Side-chain replacements in a nanobody against a Peptostreptococcus PD-(D/E)XK endonuclease-like domain-containing protein

Target sequence, possibly a single domain of the protein: MIEKEILDYRLDKLIFSQNMLSAWKRSKKEFIDKYIRHIFWSDDSQLDRDYEQNMSYGRDFHLMCQRIFLGIDPIRSTSDYDKDLDRVKKIYRLYKNRYGQDVIFLPEHRIELKDRIQATYDLLVKVYENGELIRLDIWDWKTERKKIEKNYAENKMQTRVYMYVCKESIGSDLDYENIRMYYYQPAIDRQVMVDYSEDRHAANRNIIYSIIGEIRNLKLEDLREEV

Starting nanobody (VHH) sequence: QVQLQESGGGLVQAGGSLRLSCAASGRTFSDLDIGWYRQAPGKERELVATIAVAGNTDYADSVRGRFTIARDNAKNTVYLQMNSLNPEDTAVYYCNAEEFNPRPFKVTNYWGQGTQVTVSS

Modelled complex:
Amino acid sequence: MIEKEILDYRLDKLIFSQNMLSAWKRSKKEFIDKYIRHIFWSDDSQLDRDYEQNMSYGRDFHLMCQRIFLGIDPIRSTSDYDKDLDRVKKIYRLYKNRYGQDVIFLPEHRIELKDRIQATYDLLVKVYENGELIRLDIWDWKTERKKIEKNYAENKMQTRVYMYVCKESIGSDLDYENIRMYYYQPAIDRQVMVDYSEDRHAANRNIIYSIIGEIRNLKLEDLREEV
Amino acid sequence: QVQLQESGGGLVQAGGSLRLSCAASGRTFSDLDIGWYRQAPGKERELVATIAVAGNTDYADSVRGRFTIARDNAKNTVYLQMNSLNPEDTAVYYCNAEEFNPRPFKVTNYWGQGTQVTVSS
Repeated sequence: MIEKEILDYRLDKLIFSQNMLSAWKRSKKEFIDKYIRHIFWSDDSQLDRDYEQNMSYGRDFHLMCQRIFLGIDPIRSTSDYDKDLDRVKKIYRLYKNRYGQDVIFLPEHRIELKDRIQATYDLLVKVYENGELIRLDIWDWKTERKKIEKNYAENKMQTRVYMYVCKESIGSDLDYENIRMYYYQPAIDRQVMVDYSEDRHAANRNIIYSIIGEIRNLKLEDLREEV
Repeated sequence: QVQLQESGGGLVQAGGSLRLSCAASGRTFSDLDIGWYRQAPGKERELVATIAVAGNTDYADSVRGRFTIARDNAKNTVYLQMNSLNPEDTAVYYCNAEEFNPRPFKVTNYWGQGTQVTVSS
């Protein structure tokens, strides 16, 4: 049983991420359990083992991608992820070969807006021309092999939050068409690009703030009914 | 579409020099990363040298200091100057052009037919 003071405290402490908004859209109960009650995970060691191994693989892969885009000595191709990392290294090489010193990489880059909306980007790529920022490319590494379709990518909460946060922060002075997001699946060597526009930005704002508004209006009776 | 034609191969004695040329038709080289690859009999094709759009060059360790890659965008041609040749350099040499298109993100590779280089001892 959560008291009103605890509910108000936990709501006040929220920093809204795409995972939070996605949980809310899937199930109000799921959101409450995970982010308000902190009772998301059942105690099942077999499920925990499989989940932990999948999480470990994803963390290690993203750590290696971060190293690639920091320009730290490439991970040798004898690692467990050699082929997938070689494909990500190729993306790094393509940018460096095309733009030289006119490209800046921000791997594992976190941005939080003043109204407590945050995104952590696997990679932000800044492209310059004559000293002026002219383009932002968002990259998100997806390790699964199931093909990601463009329409699905365009409508993901992750896409909405990431492109919105980017435009409202580091991309504030860029035209919308100069902000792009890529989902890349190195296991199948497939990328999906999502374009941006003023209409998409407005839709993203409306969806994001509508969900945040619903979350901020949680009441004690909602917790008692959502068991 | 890009068509690539290599030239300048042939037979040379160890210690000698050759200059390979790769000429493009269909479009300009200025937006393409260009590479030389080689393949000896029974071996896999291997990278020899590259020159990027940004102008940076790279070389395989086995040829560093002996080979030089250069681009002449006015002639739409890339050269591989090969000095201090030894019999281990014997191979078919291929020109590669790599097109990076950031929208949509796409990479296309174009290959020449190859030119034989034979280094006798």

The site combined a helix, running from target Lys90 to Tyr99, with neighbouring strands bearing Arg135, Trp139, Arg180, Tyr182, Gln191 and Met193. The binder's CDR1 and CDR2 loops gathered around target Asn97, while CDR3 reached across the helix to the strands. Numbering is sequential along each chain and follows no antibody scheme. All structures and binding changes were computed predictions, not measurements.

Design 1. The CDR3 replacement P102I was predicted to bind far worse than the starting sequence. Binder Pro102 had made a backbone hydrogen bond to target Tyr182, and the variant could not be placed reliably on the target. Proline restricts the backbone and may have supported the loop's shape in this sequence context. The starting design remained the parent sequence, meaning the best so far.

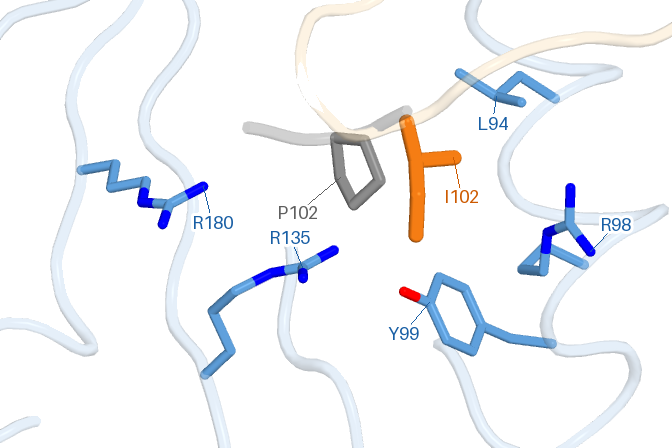
P102I near target Leu94, Arg98, Tyr99, Arg135 and Arg180, with the old side chain gray, the new one orange and target residues blue. These views use one predicted model apiece and draw its polar contacts as dashes; some don't hold up in repeat predictions, and the text doesn't count them.

Design 2. N56H, in CDR2, ranked far lower than the parent sequence and was dropped. Binder Asn56 had hydrogen-bonded to target Asn97. A bulkier histidine ring may have been a poor substitute for the amide, although no dependable binding geometry emerged to show this.

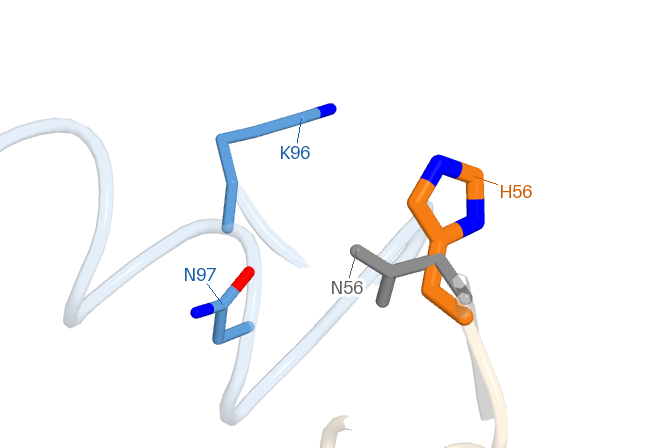
N56H laid onto the earlier design's pose, beside target Lys96 and Asn97.

Design 3. Together, A52V in CDR2 and P102L in CDR3 were predicted to be severely damaging, and neither was kept. Binder Ala52 had rested against target Asn97, and Pro102 had bonded through its backbone to target Tyr182. Crowding or a changed loop shape was plausible, but the variant's placement was uncertain and the two effects could not be separated.

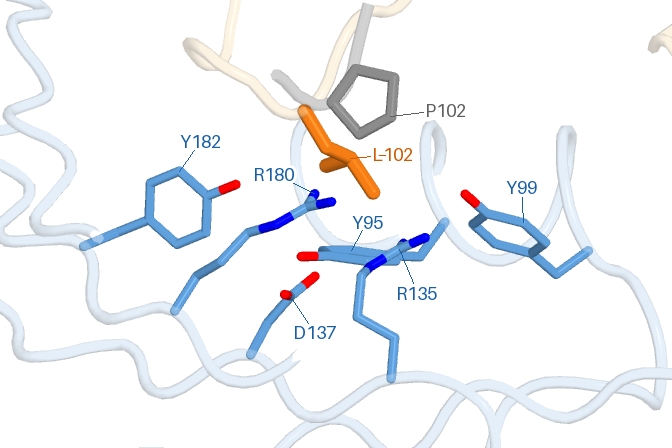
P102L laid onto the earlier design's pose, among target residues including Tyr99, Arg135, Arg180 and Tyr182.

Design 4. With D33E in CDR1, the nanobody was predicted to bind more weakly, so the parent sequence stood. Binder Asp33 had lain against target Asn97. Glutamate preserves the charge while adding a methylene group, which suggested that length mattered here, though its own contacts could not be established.

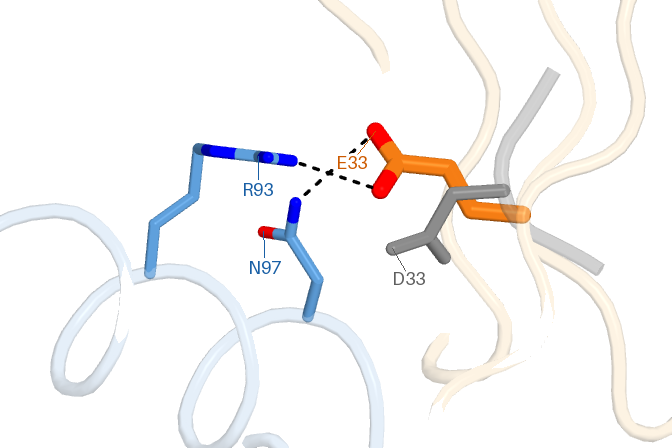
D33E beside target Arg93 and Asn97.

Design 5. The CDR3 pair E98M and P102A was far inferior by the score and was discarded. Neutral methionine could not reproduce the salt bridge from binder Glu98 to target Arg93, and alanine lacked proline's backbone constraint. Either could have contributed, and the modelled complex was too uncertain to offer further evidence.

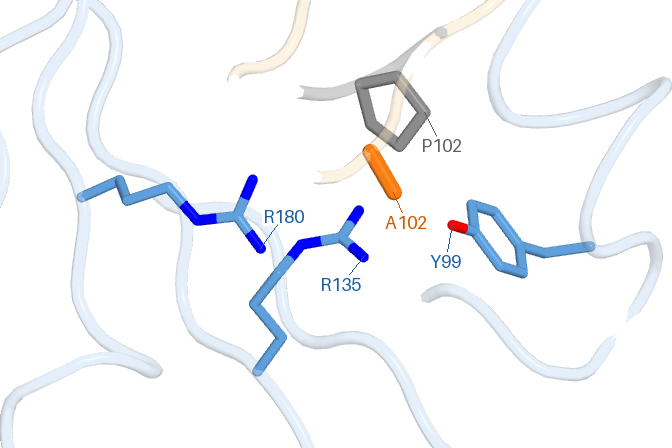
P102A near target Tyr99, Arg135 and Arg180.

Design 6. The CDR2 replacement T57I was predicted to bind better and entered the parent sequence. Neither threonine nor the more hydrophobic isoleucine touched the target consistently. Elsewhere, binder Asp31 gained a salt bridge to target Arg98, while binder Pro102 gained packing against target Arg135 and a backbone hydrogen bond to Arg180. The benefit may therefore have been indirect, through an adjustment in how the loops sat.

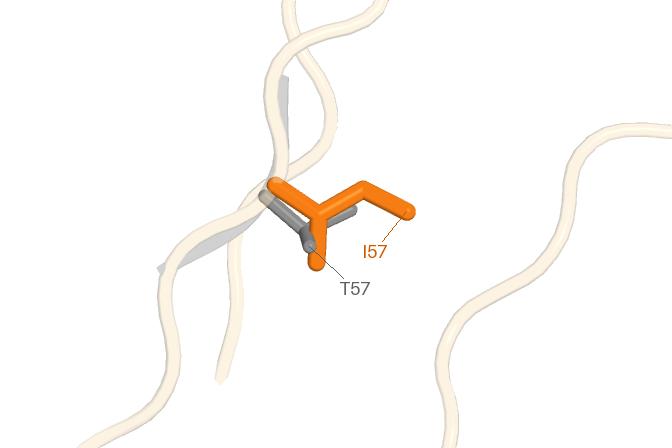
T57I, with no target residue near enough to be drawn.

Design 7. Combining P102I and P104T in CDR3 was predicted to be advantageous, and both were carried forward. Binder Ile102 kept the backbone hydrogen bond to target Arg180 and leaned on Arg98 instead of Arg135. The backbone bond to target Tyr182 passed from binder position 102 to Arg103. Binder Thr104 made a backbone hydrogen bond to target Gln191, whereas proline had only grazed Met193. Meanwhile, binder Asp31 lost its salt bridge, and Arg103 lost both its hydrogen bond to the target Glu177 backbone and its packing against Arg180. Removing both prolines may have let the loop settle differently. Since P102I alone had ranked far lower in design 1, its effect apparently depended on P104T, T57I or both.

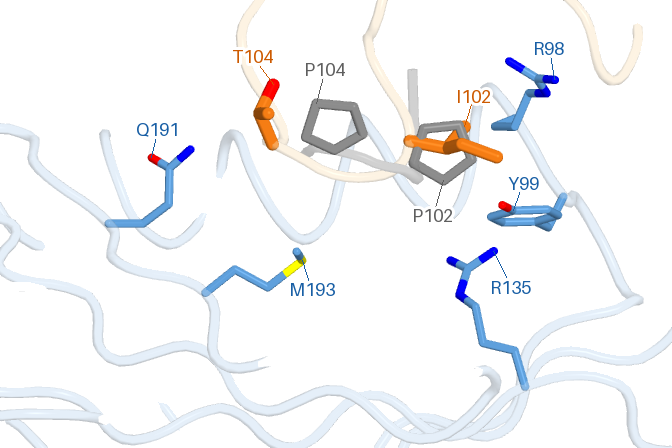
P102I and P104T with target Arg98, Tyr99, Arg135, Gln191 and Met193.

Design 8. A54W, in CDR2, was predicted to bind far more weakly and was rejected. Binder Ala54 had touched target Tyr99 and shared a backbone-to-backbone hydrogen bond with Asn97. Such a close approach probably left little room for an indole ring, although the variant yielded no trustworthy arrangement to inspect.

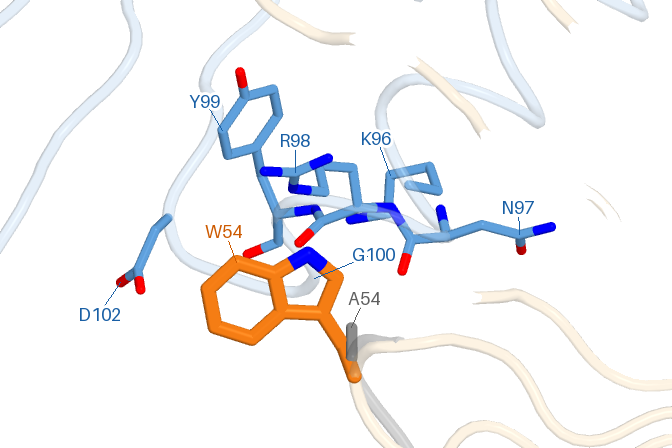
A54W laid onto the earlier design's pose, near target Lys96 through Gly100 and Asp102.

Design 9. The CDR3 replacement F105M ranked lower, leaving the parent sequence unchanged. Binder Phe105 had nestled among target Ile91, Tyr95, Trp139 and Tyr182. Methionine retained the aromatic neighbours but lost Ile91. Binder Ile102 also gained contact with target Tyr99 while losing its backbone bond to Arg180. A flexible chain seemed to fill this largely aromatic pocket less well than a flat ring.

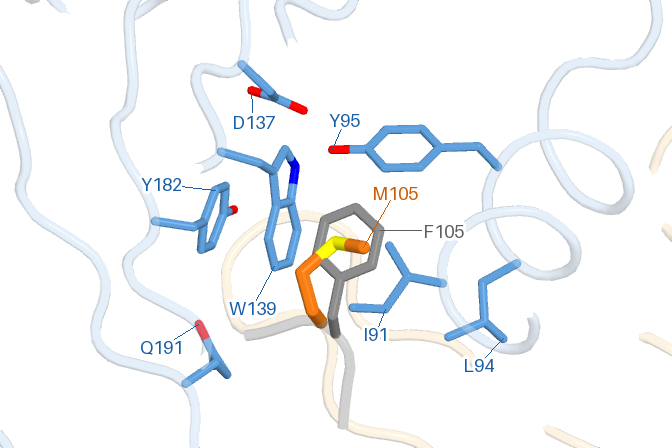
F105M among target residues including Ile91, Leu94, Tyr95, Trp139 and Tyr182.

Design 10. N56Q, in CDR2, was predicted to be tolerated, ranking about level with the parent sequence, and was not adopted. The longer amide exchanged the hydrogen bond to target Asn97 for one to the backbone of Lys96. Compared with histidine in design 2, flexible glutamine may have been better able to find an alternative partner.

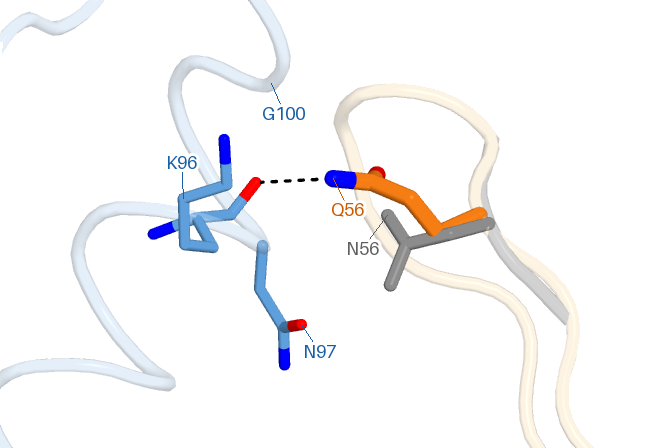
N56Q beside target Lys96, Asn97 and Gly100.

Design 11. With F100L in CDR3, the nanobody was predicted to bind more tightly and became the parent sequence. Phenylalanine had contacted target Leu94 and Arg98, while leucine touched only Leu94. However, binder Phe105 gained packing against target Leu94 and a backbone hydrogen bond to Gln191, and binder Arg103 no longer lay close to the like charge of target Arg180. The smaller hydrophobic side chain may have allowed the rest of CDR3 to fit better.

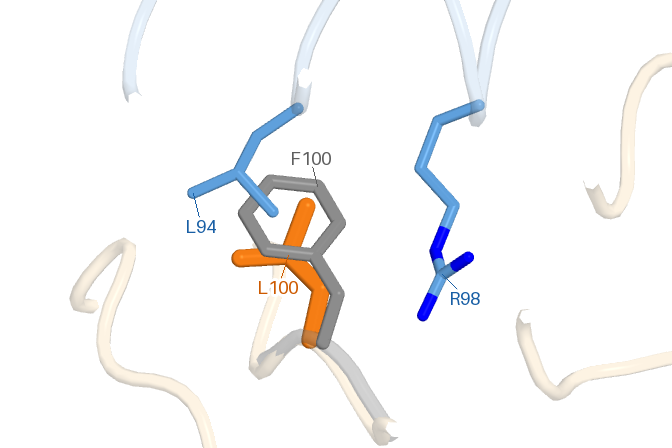
F100L beside target Leu94 and Arg98.

Design 12. The CDR3 replacement E99D was superior by the score and was retained. It shortened the side chain while preserving its negative charge. Neither residue made a persistent contact with the target, so the contacts did not explain the gain.

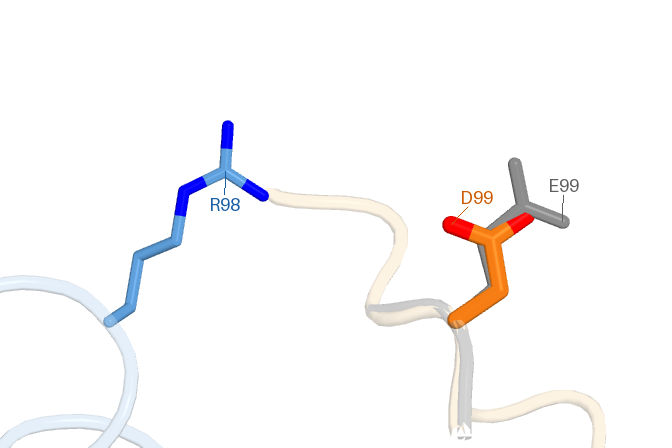
E99D with target Arg98.

Design 13. A52K, in CDR2, was predicted to bind worse and was set aside. Like alanine, lysine lay against target Asn97, but binder Asp33 and Asn56 lost their hydrogen bonds to that residue, and Asp33 lost its packing as well. The long, charged side chain apparently disturbed this polar cluster, at a cost that a restored salt bridge from binder Asp31 to target Arg98 did not offset.

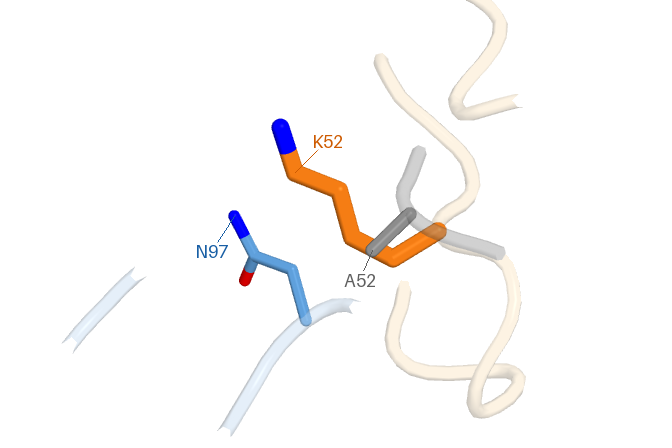
A52K beside target Asn97.

Design 14. The CDR3 reversion L100F ranked lower, so leucine stayed. Phenylalanine regained packing against target Arg98 and made a backbone hydrogen bond to it, but binder Phe105 lost its contact with target Leu94 and its backbone bond to Gln191. This mirrored design 11 and suggested that the seating of Phe105 mattered more than extra contacts at position 100.

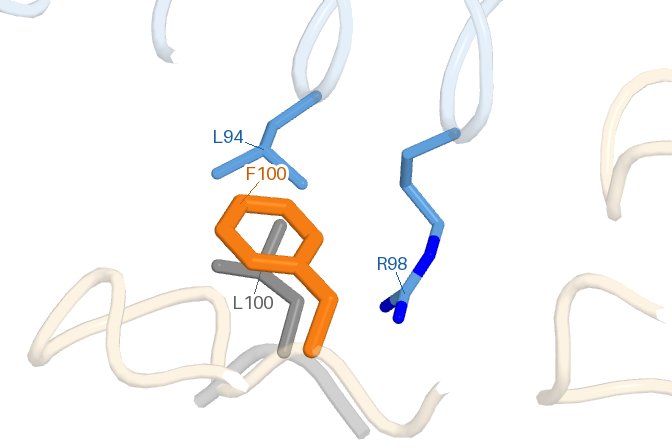
L100F beside target Leu94 and Arg98.

Design 15. The CDR3 pair I102V and F105Y was predicted to be damaging and was not kept. Valine preserved isoleucine's contacts with target Arg98 and Arg180. Tyrosine gained hydrogen bonds to target Arg135 and Asp137 but lost Ile91, Leu94 and the backbone bond to Gln191. Binder Leu100 and Lys106 picked up contacts with target Arg98 and Gln191, respectively, while binder Asp33 parted from target Asn97 and binder Ala54 from target Tyr99. The hydroxyl may have drawn the ring away from its hydrophobic partners, though neither replacement was tested alone.

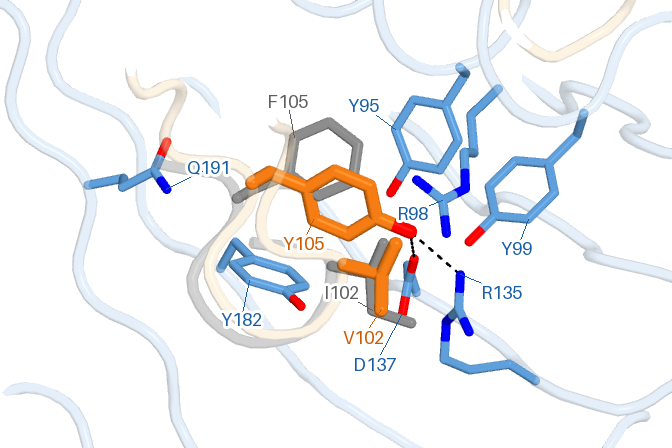
F105Y and I102V among target residues including Tyr95, Arg98, Arg135, Asp137 and Tyr182.

The best sequence overall was design 12, carrying T57I, E99D, F100L, P102I and P104T. It ranked far higher than the start, and its interface was predicted with confidence.

Final nanobody sequence: QVQLQESGGGLVQAGGSLRLSCAASGRTFSDLDIGWYRQAPGKERELVATIAVAGNIDYADSVRGRFTIARDNAKNTVYLQMNSLNPEDTAVYYCNAEDLNIRTFKVTNYWGQGTQVTVSS

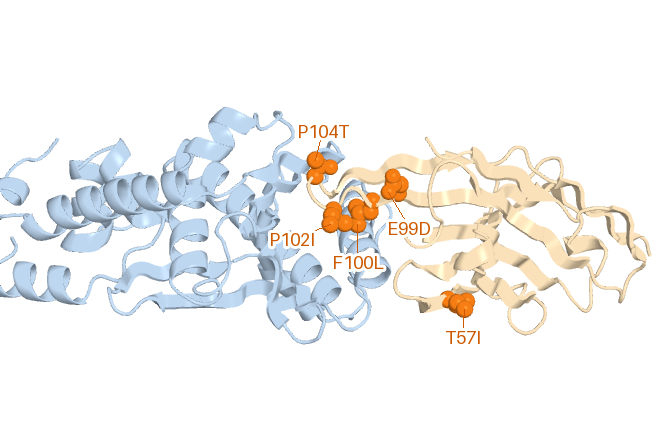
The whole final complex, with the target pale blue, the binder pale orange and side chains that differ from the start as orange spheres.

Against this target, the predictions favored a binder that held two patches. Around target Asn97, they favored short, acidic Asp33, small alanines at 52 and 54, and an amide at 56, with binder Val53 adding a backbone hydrogen bond. In the pocket formed by target Ile91, Leu94, Tyr95, Trp139 and Tyr182, they favored phenylalanine at binder position 105, with aliphatic Leu100 and Val107 also covering target Leu94. Salt bridges from binder Glu98 to target Arg93 and from binder Arg103 to target Asp195 accompanied these patches, as did CDR3 backbone bonds to the strands. Binder Ile57 and Asp99 were preferred without steady target contacts, and Ile102 was favored only alongside Thr104 and Ile57. The predictions argued against lengthening position 33, large side chains at 52 or 54, histidine at 56, phenylalanine at 100, and gaining polar contacts at the expense of the packing around Phe105.